The binder covers a surface of the target, a transposase, where an exposed hydrophobic strand and its adjoining loops lie beside a helix, with glutamates around the edges. The binder is a 68-residue miniprotein that meets this surface with its second and third helices.

Target sequence: MNSIPVPHRIGEPQVQADFAPGTLDERLVDRLSRFLEEAEPVLFSPGTVPDPFSDSQDMFVRVGIMTDGTWVWQLAWADYVKYHRVAPPSEFLDHIISLNFTAPELTIERTLEIAEAEGLPLPE

Starting binder: RDEFYELLDEAKKRGIDTSFSEKMIEKIYKKQKIIEKINSEDEKLKKAKNMVESMYKNVIERLKILLQ

Computed backbone of the complex, before any changes:
């Protein structure tokens, strides 16, 4: 198991928890990974970091902070789902299912509000 | 904008998956179009412009890294 940042509701504290590969229903992988990477970016980094679910130094995951206006998660979760079938917390998955795997478009003003509420750095 | 498409074309020729970069730039262009129509000098608009510009630069840099 690997301790990684947990997807959270806007304004809730950031925590880490253990997650396991191979726990997500295979039929959900494509729709879930797509939702996680196609939602609204709050921060986007051009770089990558080592994949915590792989022993190989050749495996990397993306870096960024995403939101759907209700939840916030690291972009790497799209990679955890796609490449390792890591199931996210059931409350978050149930939320995404209730949205029919479709993230709403957010205005730039709302995105700024979320970045500030989460204490994320904003470019000058 | 020409730089993005030049990098994108080269990445596609090399068989690199560009779908994420394409979706990201689409979001960026939509936000840029909205921001250009606003005639305000307030601090919130400046922050919005800086945020979108930073995202654009990072999409370009991502493609450059993928092509290394």
């Amino acid at each position: 198991m690997n301790s990684i940042p947990v997807p959270h509701r806007i304004g809730e504290p950031q925590v880490q928890a253990d997650f396991a590969p191979g726990t997500l229903d295979e039929r959900l992988v494509d729709r879930l990974s797509r939702f996680l990477e196609e939602a609204e970016p709050v921060l986007f980094s051009p770089g990558t970091v080592p994949d915590p679910f792989s022993d190989s130094q050749d495996m990397f995951v993306r870096v960024g902070i995403m939101t759907d206006g209700t939840w916030v998660w690291q972009l790497a979760w799209a990679d955890y789902v796609k490449y390792h079938r890591v199931a996210p917390p059931s409350e978050f998955l149930d939320h995404i299912i209730s949205l029919n795997f479709t993230a709403p478009e957010l205005t730039i003003e709302r995105t700024l509000e979320i970045a500030e509420a989460e204490g994320l750095p904003l470019p000058e | 904008r020409d730089e993005f498409y030049e990098l994108l074309d080269e990445a596609k020729k090399r068989g690199i998956d560009t779908s994420f970069s394409e979706k990201m730039i689409e979001k960026i262009y939509k936000k840029q179009k909205i921001i250009e129509k606003i005639n305000s000098e307030d601090e919130k608009l400046k922050k919005a412009k800086n945020m979108v510009e930073s995202m654009y630069k990072n999409v370009i840099e991502r493609l450059k890294i993928l092509l290394q």

All structures and outcomes here come from computational prediction rather than measurement.

## Mutant 1

The binder receives K31->L + E61->D + R62->K. On the target, K31 pairs with E40 and touches I108, E61 touches P46, and binder R62 contacts F44 and P46. With these changes, the binder is predicted to bind far worse than the starting design. L31 loses the salt bridge and K62 loses target F44. Either loss may contribute.

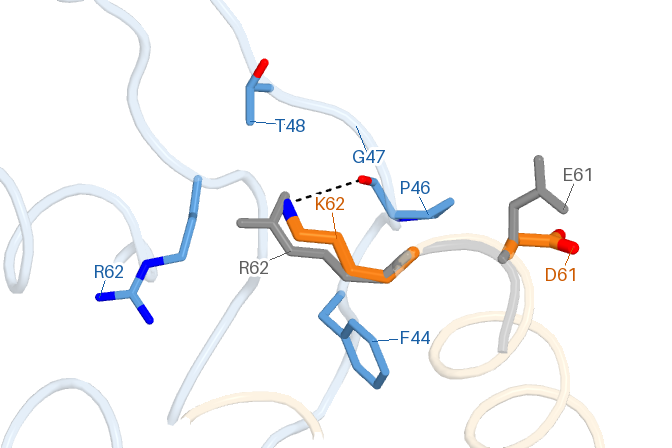
Binder R62->K and E61->D near target F44 and P46, with old side chains gray, new ones orange and target residues blue. Only one of the repeated predictions is pictured each time, with dashes for its possible hydrogen bonds; the text counts only contacts that most of the models share.

## Mutant 2

K47->L replaces a third-helix lysine that lies against target L112 and forms a salt bridge with E116. In the prediction, this mutant underperforms the starting design. L47 only grazes target L112 and P123, suggesting that leucine gives up a useful charge pair without compensating hydrophobic contact.

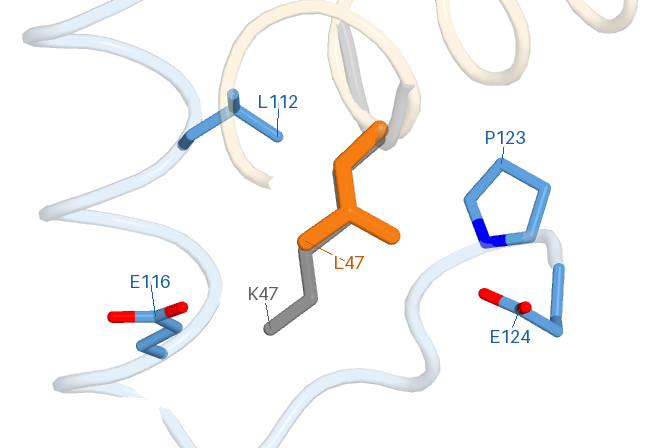
Binder K47->L beside target L112, E116 and P123.

## Mutant 3

K27->A + V59->A shortens two binder residues. K27 hydrogen-bonds to the target's E38 backbone and touches P41, while V59 meets target F44. Given these changes, the binder is expected to bind far worse than the starting design. No reliable bound arrangement emerges. Alanine may be too small to replace the contacts at either site.

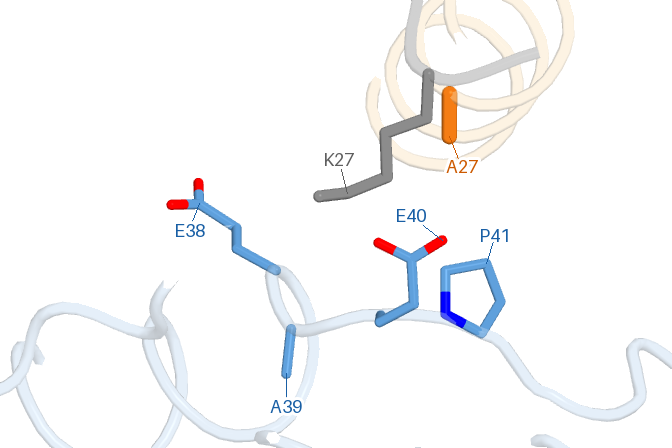
Binder K27->A near target E38, A39, E40 and P41.

## Mutant 4

K31->H alters the second-helix lysine that pairs with target E40 and touches I108. This mutant is predicted to bind more avidly than the starting design and becomes the best design so far. H31 hydrogen-bonds to E40 and retains I108. Histidine probably suits this mixed site because its ring offers both a packing surface and the polar group that leucine lacks.

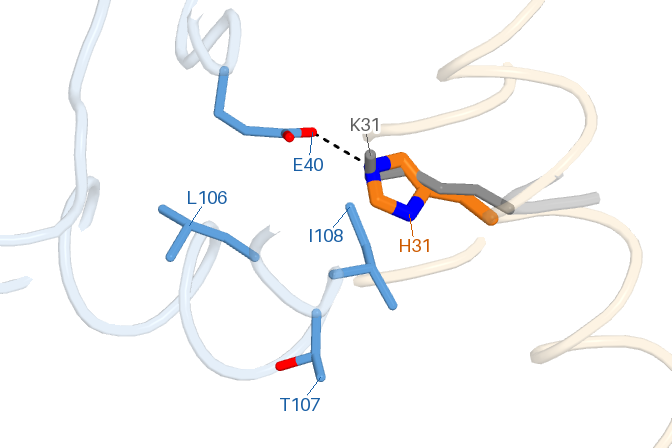
Binder K31->H beside target E40 and I108.

## Mutant 5

With H31 carried forward, M55->W + R62->T changes binder residues that cover target P41 and V42, and F44 and P46, respectively. One would expect this mutant to bind much more weakly than the best design so far. W55 trades target V42 for I108, while T62 loses F44 and a hydrogen bond to the P46 backbone. Tryptophan may be too bulky here, or threonine too short.

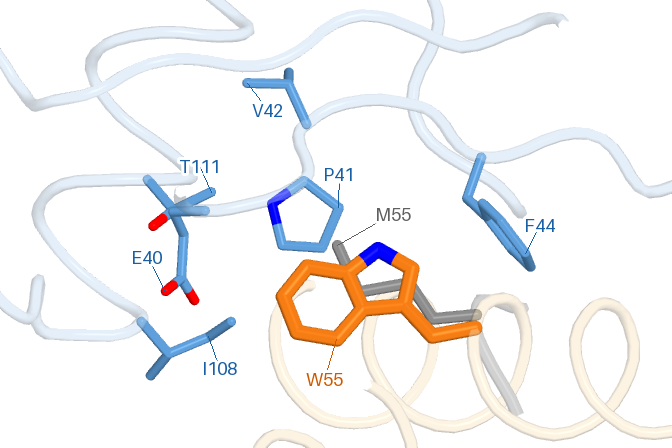
Binder M55->W among target P41, V42 and I108.

## Mutant 6

In I35->R + M51->D + E61->G, the original I35 touches target I108, M51 sits against target V42, T111 and L112, and E61 meets target P46. If these changes are made, predicted binding is far worse than for the best design so far. The binder cannot be placed with confidence. Burying aspartate in a largely nonpolar site is a plausible cause, although the changes are not separated.

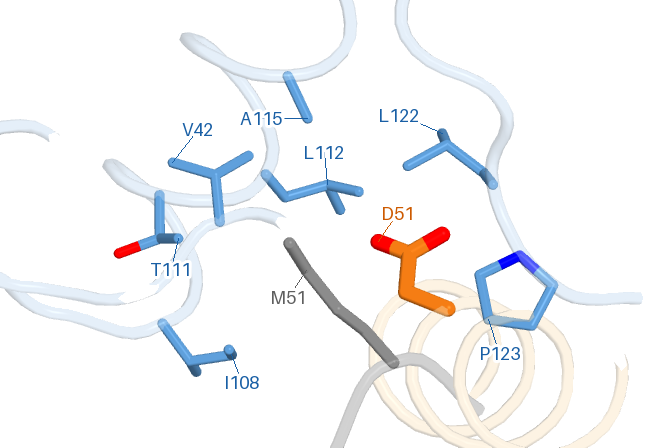
Binder M51->D, laid onto the earlier design's pose, near target V42, T111 and L112.

## Mutant 7

F20->N + I35->M + N50->H spans both contacting helices. Binder F20 nestles among target E37, F44, R62 and L75, I35 touches target I108, and N50 contacts target P123 and E124. As modelled, the mutant falls far short of the best design so far. N20 hydrogen-bonds to target R62 and the E37 backbone, M35 keeps I108, and H50 merely brushes P123. The new bonds apparently cannot offset the lost packing.

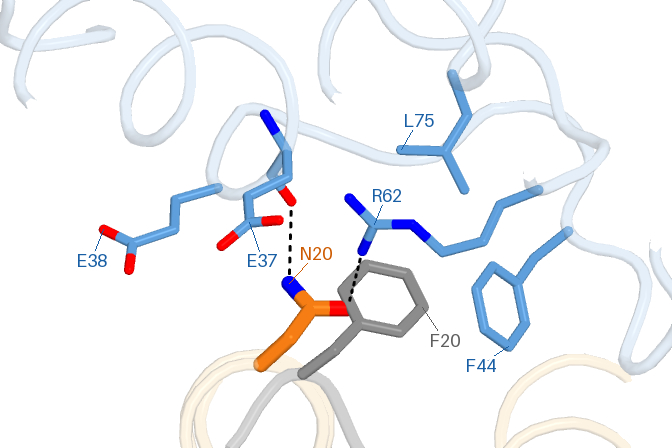
Binder F20->N among target E37, F44, R62 and L75.

## Mutant 8

K47->E + A48->S + I65->R alters the third helix, where K47 pairs with target E116, A48 touches target I108 and I65 touches target P46. Given these changes, the binder is expected to bind far worse than the best design so far. S48 and R65 keep their partners, but E47 puts a negative charge near E116. Repulsion is a likely contributor, consistent with the cost of removing the lysine in K47->L.

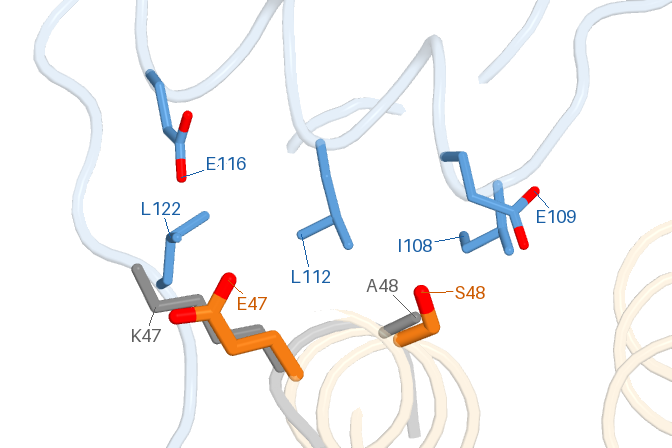
Binder K47->E and A48->S near target I108, L112 and E116.

## Mutant 9

F20->Y + M55->R adds a hydroxyl to the ring beside target E37, F44, R62 and L75, and replaces the methionine over target P41 and V42. This mutant is predicted to bind much less avidly than the best design so far. Y20 loses target R62. R55 pairs with target E40 and bonds to the P41 backbone, but leaves V42. A charge may be poorly tolerated over this strand, though the tyrosine could also be responsible.

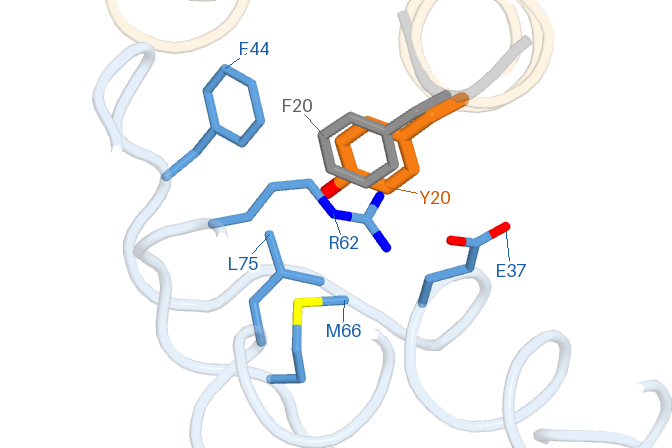
Binder F20->Y among target E37, F44, R62 and L75.

## Mutant 10

In K27->R + E61->D + R62->E, binder K27 initially contacts the target from E38 to P41, E61 touches target P46, and binder R62 meets target F44, P46 and R62. One would expect far weaker binding than for the best design so far. R27 and D61 preserve their predecessors' contacts, whereas E62 loses the hydrogen bond to the P46 backbone. That loss, or extra negative charge facing an acidic target, may explain the result.

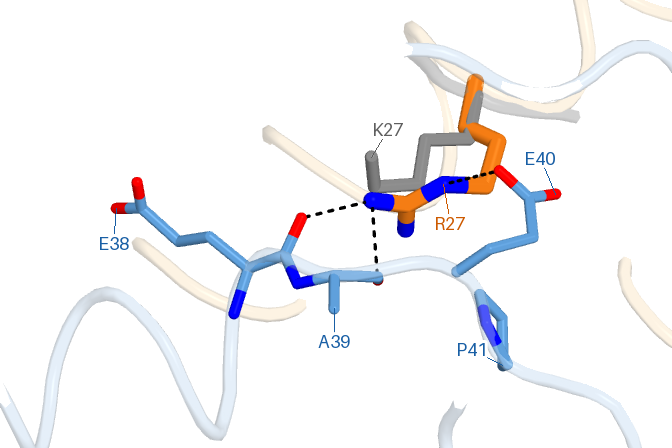
Binder K27->R beside target E38, A39, E40 and P41.

## Mutant 11

M51->E + I65->L replaces the methionine against target V42, T111 and L112 and the isoleucine against target P46. With both changes, computed binding is far worse than for the best design so far. No dependable complex is obtained. As with aspartate, an acid at binder position 51 is the likely liability, but neither is tested alone.

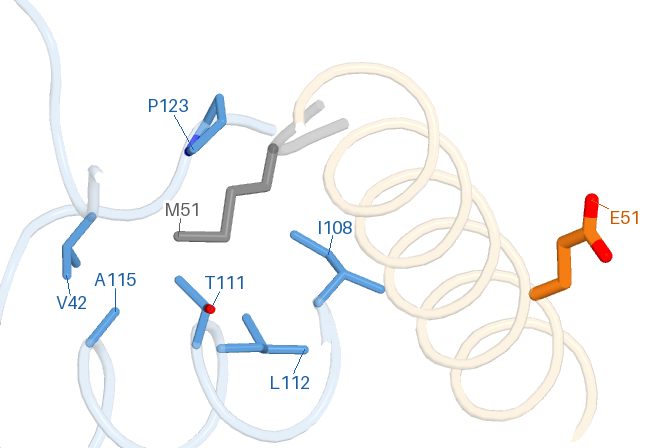
Binder M51->E, laid onto the earlier design's pose, near target V42, T111 and L112.

## Mutant 12

S21->L + K23->V alters the second helix, where S21 has no consistent target contact and K23 forms a salt bridge with target E38. In the prediction, the mutant outperforms the best design so far, and both changes are carried forward. L21 reaches target F44, while V23 still touches E38 without the charge pair. Added nonpolar contact may outweigh the lost salt bridge, although neither change can be credited alone.

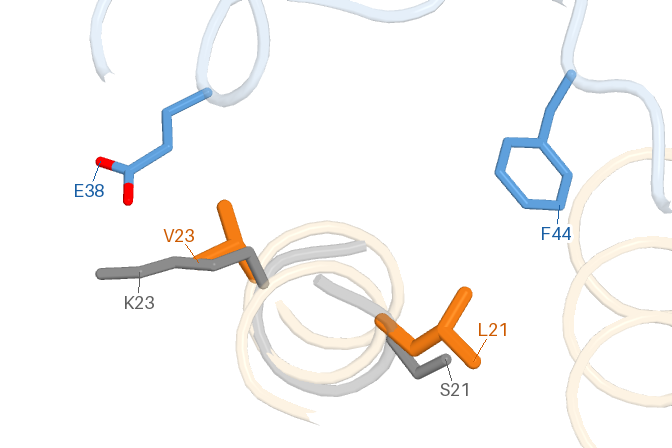
Binder K23->V and S21->L beside target E38 and F44.

## Mutant 13

M51->F introduces a ring where methionine contacts target V42, T111 and L112. Given this change, the binder is expected to bind about as well as the best design so far, which keeps M51. F51 retains those partners and adds target I108, but binder L21, K47 and A48 lose contacts. The site seems to accept another large hydrophobic residue, with gains and losses roughly balancing.

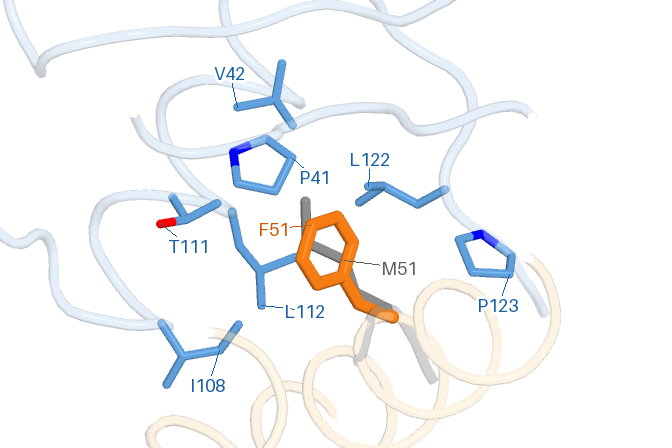
Binder M51->F among target V42, I108, T111 and L112.

## Mutant 14

In A11->V + K44->R + M55->L, first-helix A11 has no lasting target contact, binder K44 touches target E109 and pairs with E113, and M55 covers target P41 and V42. This mutant is predicted to bind more avidly than the best design so far, and all three changes are kept. R44 forms salt bridges with target E109 and E116 and reaches L112. L55 contacts target P41 and L43, while V11 stays off the interface. Either new contact pattern could help, and an indirect effect of V11 cannot be excluded.

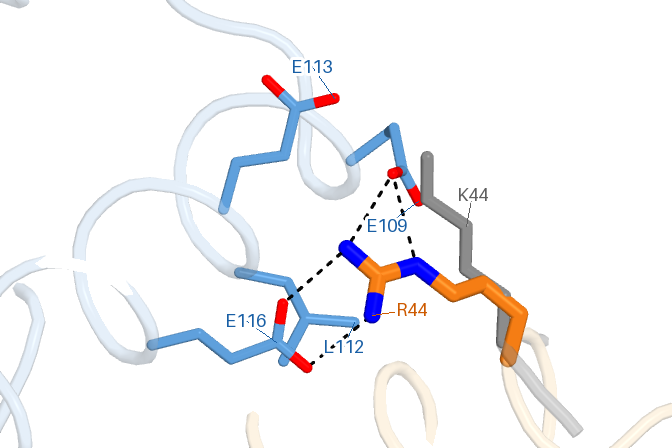
Binder K44->R near target E109, L112, E113 and E116.

## Mutant 15

R44->W replaces the arginine that pairs with target E109 and E116 and rests against L112. One would expect this mutant to bind about as tightly as the best design so far, so R44 stays. W44 contacts E109 and L112 without salt bridges, suggesting that a broad packing surface can substitute for charge here.

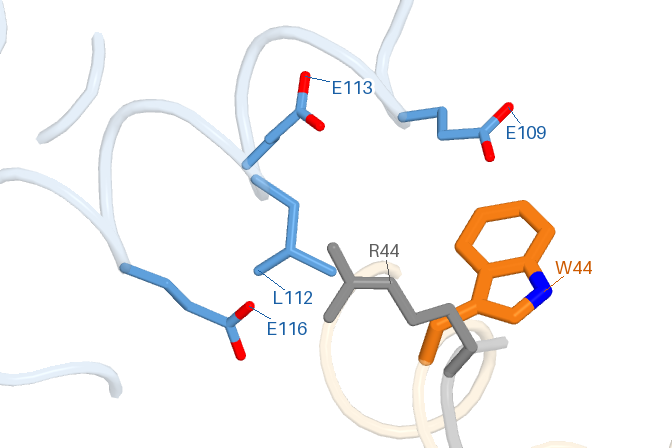
Binder R44->W near target E109, L112 and E116.

## Mutant 16

A48->E + V59->A + R62->M changes third-helix residues that touch target I108, F44, and both F44 and P46, respectively. If these changes are made, the binder is predicted to bind far worse than the best design so far. Its placement is too uncertain for contacts to explain the result. A charge beside I108 and reduced coverage of F44 are both possible causes.

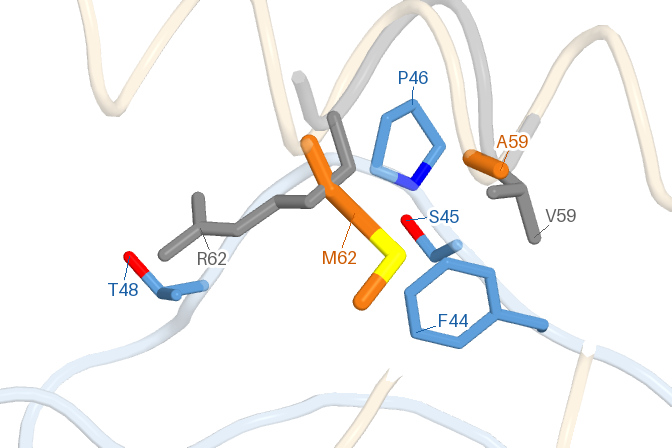
Binder R62->M and V59->A, laid onto the earlier design's pose, near target F44 and P46.

## The resulting design

The overall best is mutant 14, which carries A11->V + S21->L + K23->V + K31->H + K44->R + M55->L. Its interface is modelled with confidence, and it is predicted to bind far better than the starting design.

Final binder: RDEFYELLDEVKKRGIDTSFLEVMIEKIYKHQKIIEKINSEDERLKKAKNMVESLYKNVIERLKILLQ

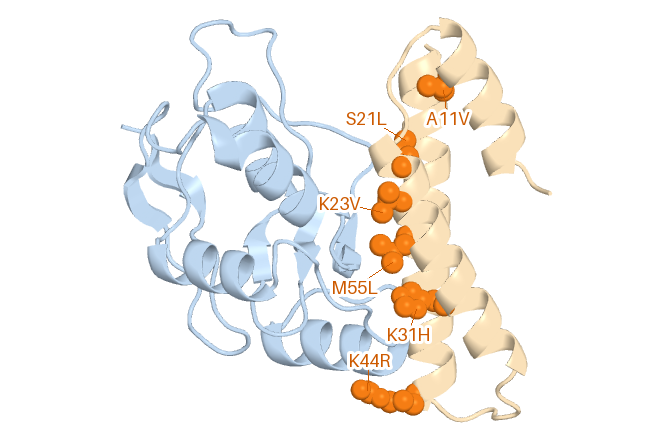
The final complex, with the target pale blue, the binder pale orange and side chains that differ from the start as orange spheres.

The predictions favor a hydrophobic center over the target's P41 to F44 strand and nearby I108 and L112. Binder F20, L21, M24, L55 and V59 cover the strand, while I35, A48 and V52 meet target I108. Binder position 51 links the two regions and accepts methionine or phenylalanine.

Around this center, they favor histidine at binder position 31 facing target E40, and lysine at 47 facing target E116, both supported by single changes. Binder position 44 accepts arginine or tryptophan. Binder K27 and R62 hydrogen-bond to the target backbone and appear worth keeping, although that evidence comes from combined changes. With the same caution, the predictions argue against acids at binder positions 47, 48 and 51, arginine or tryptophan at 55, more polar replacements for F20, and shortening V59.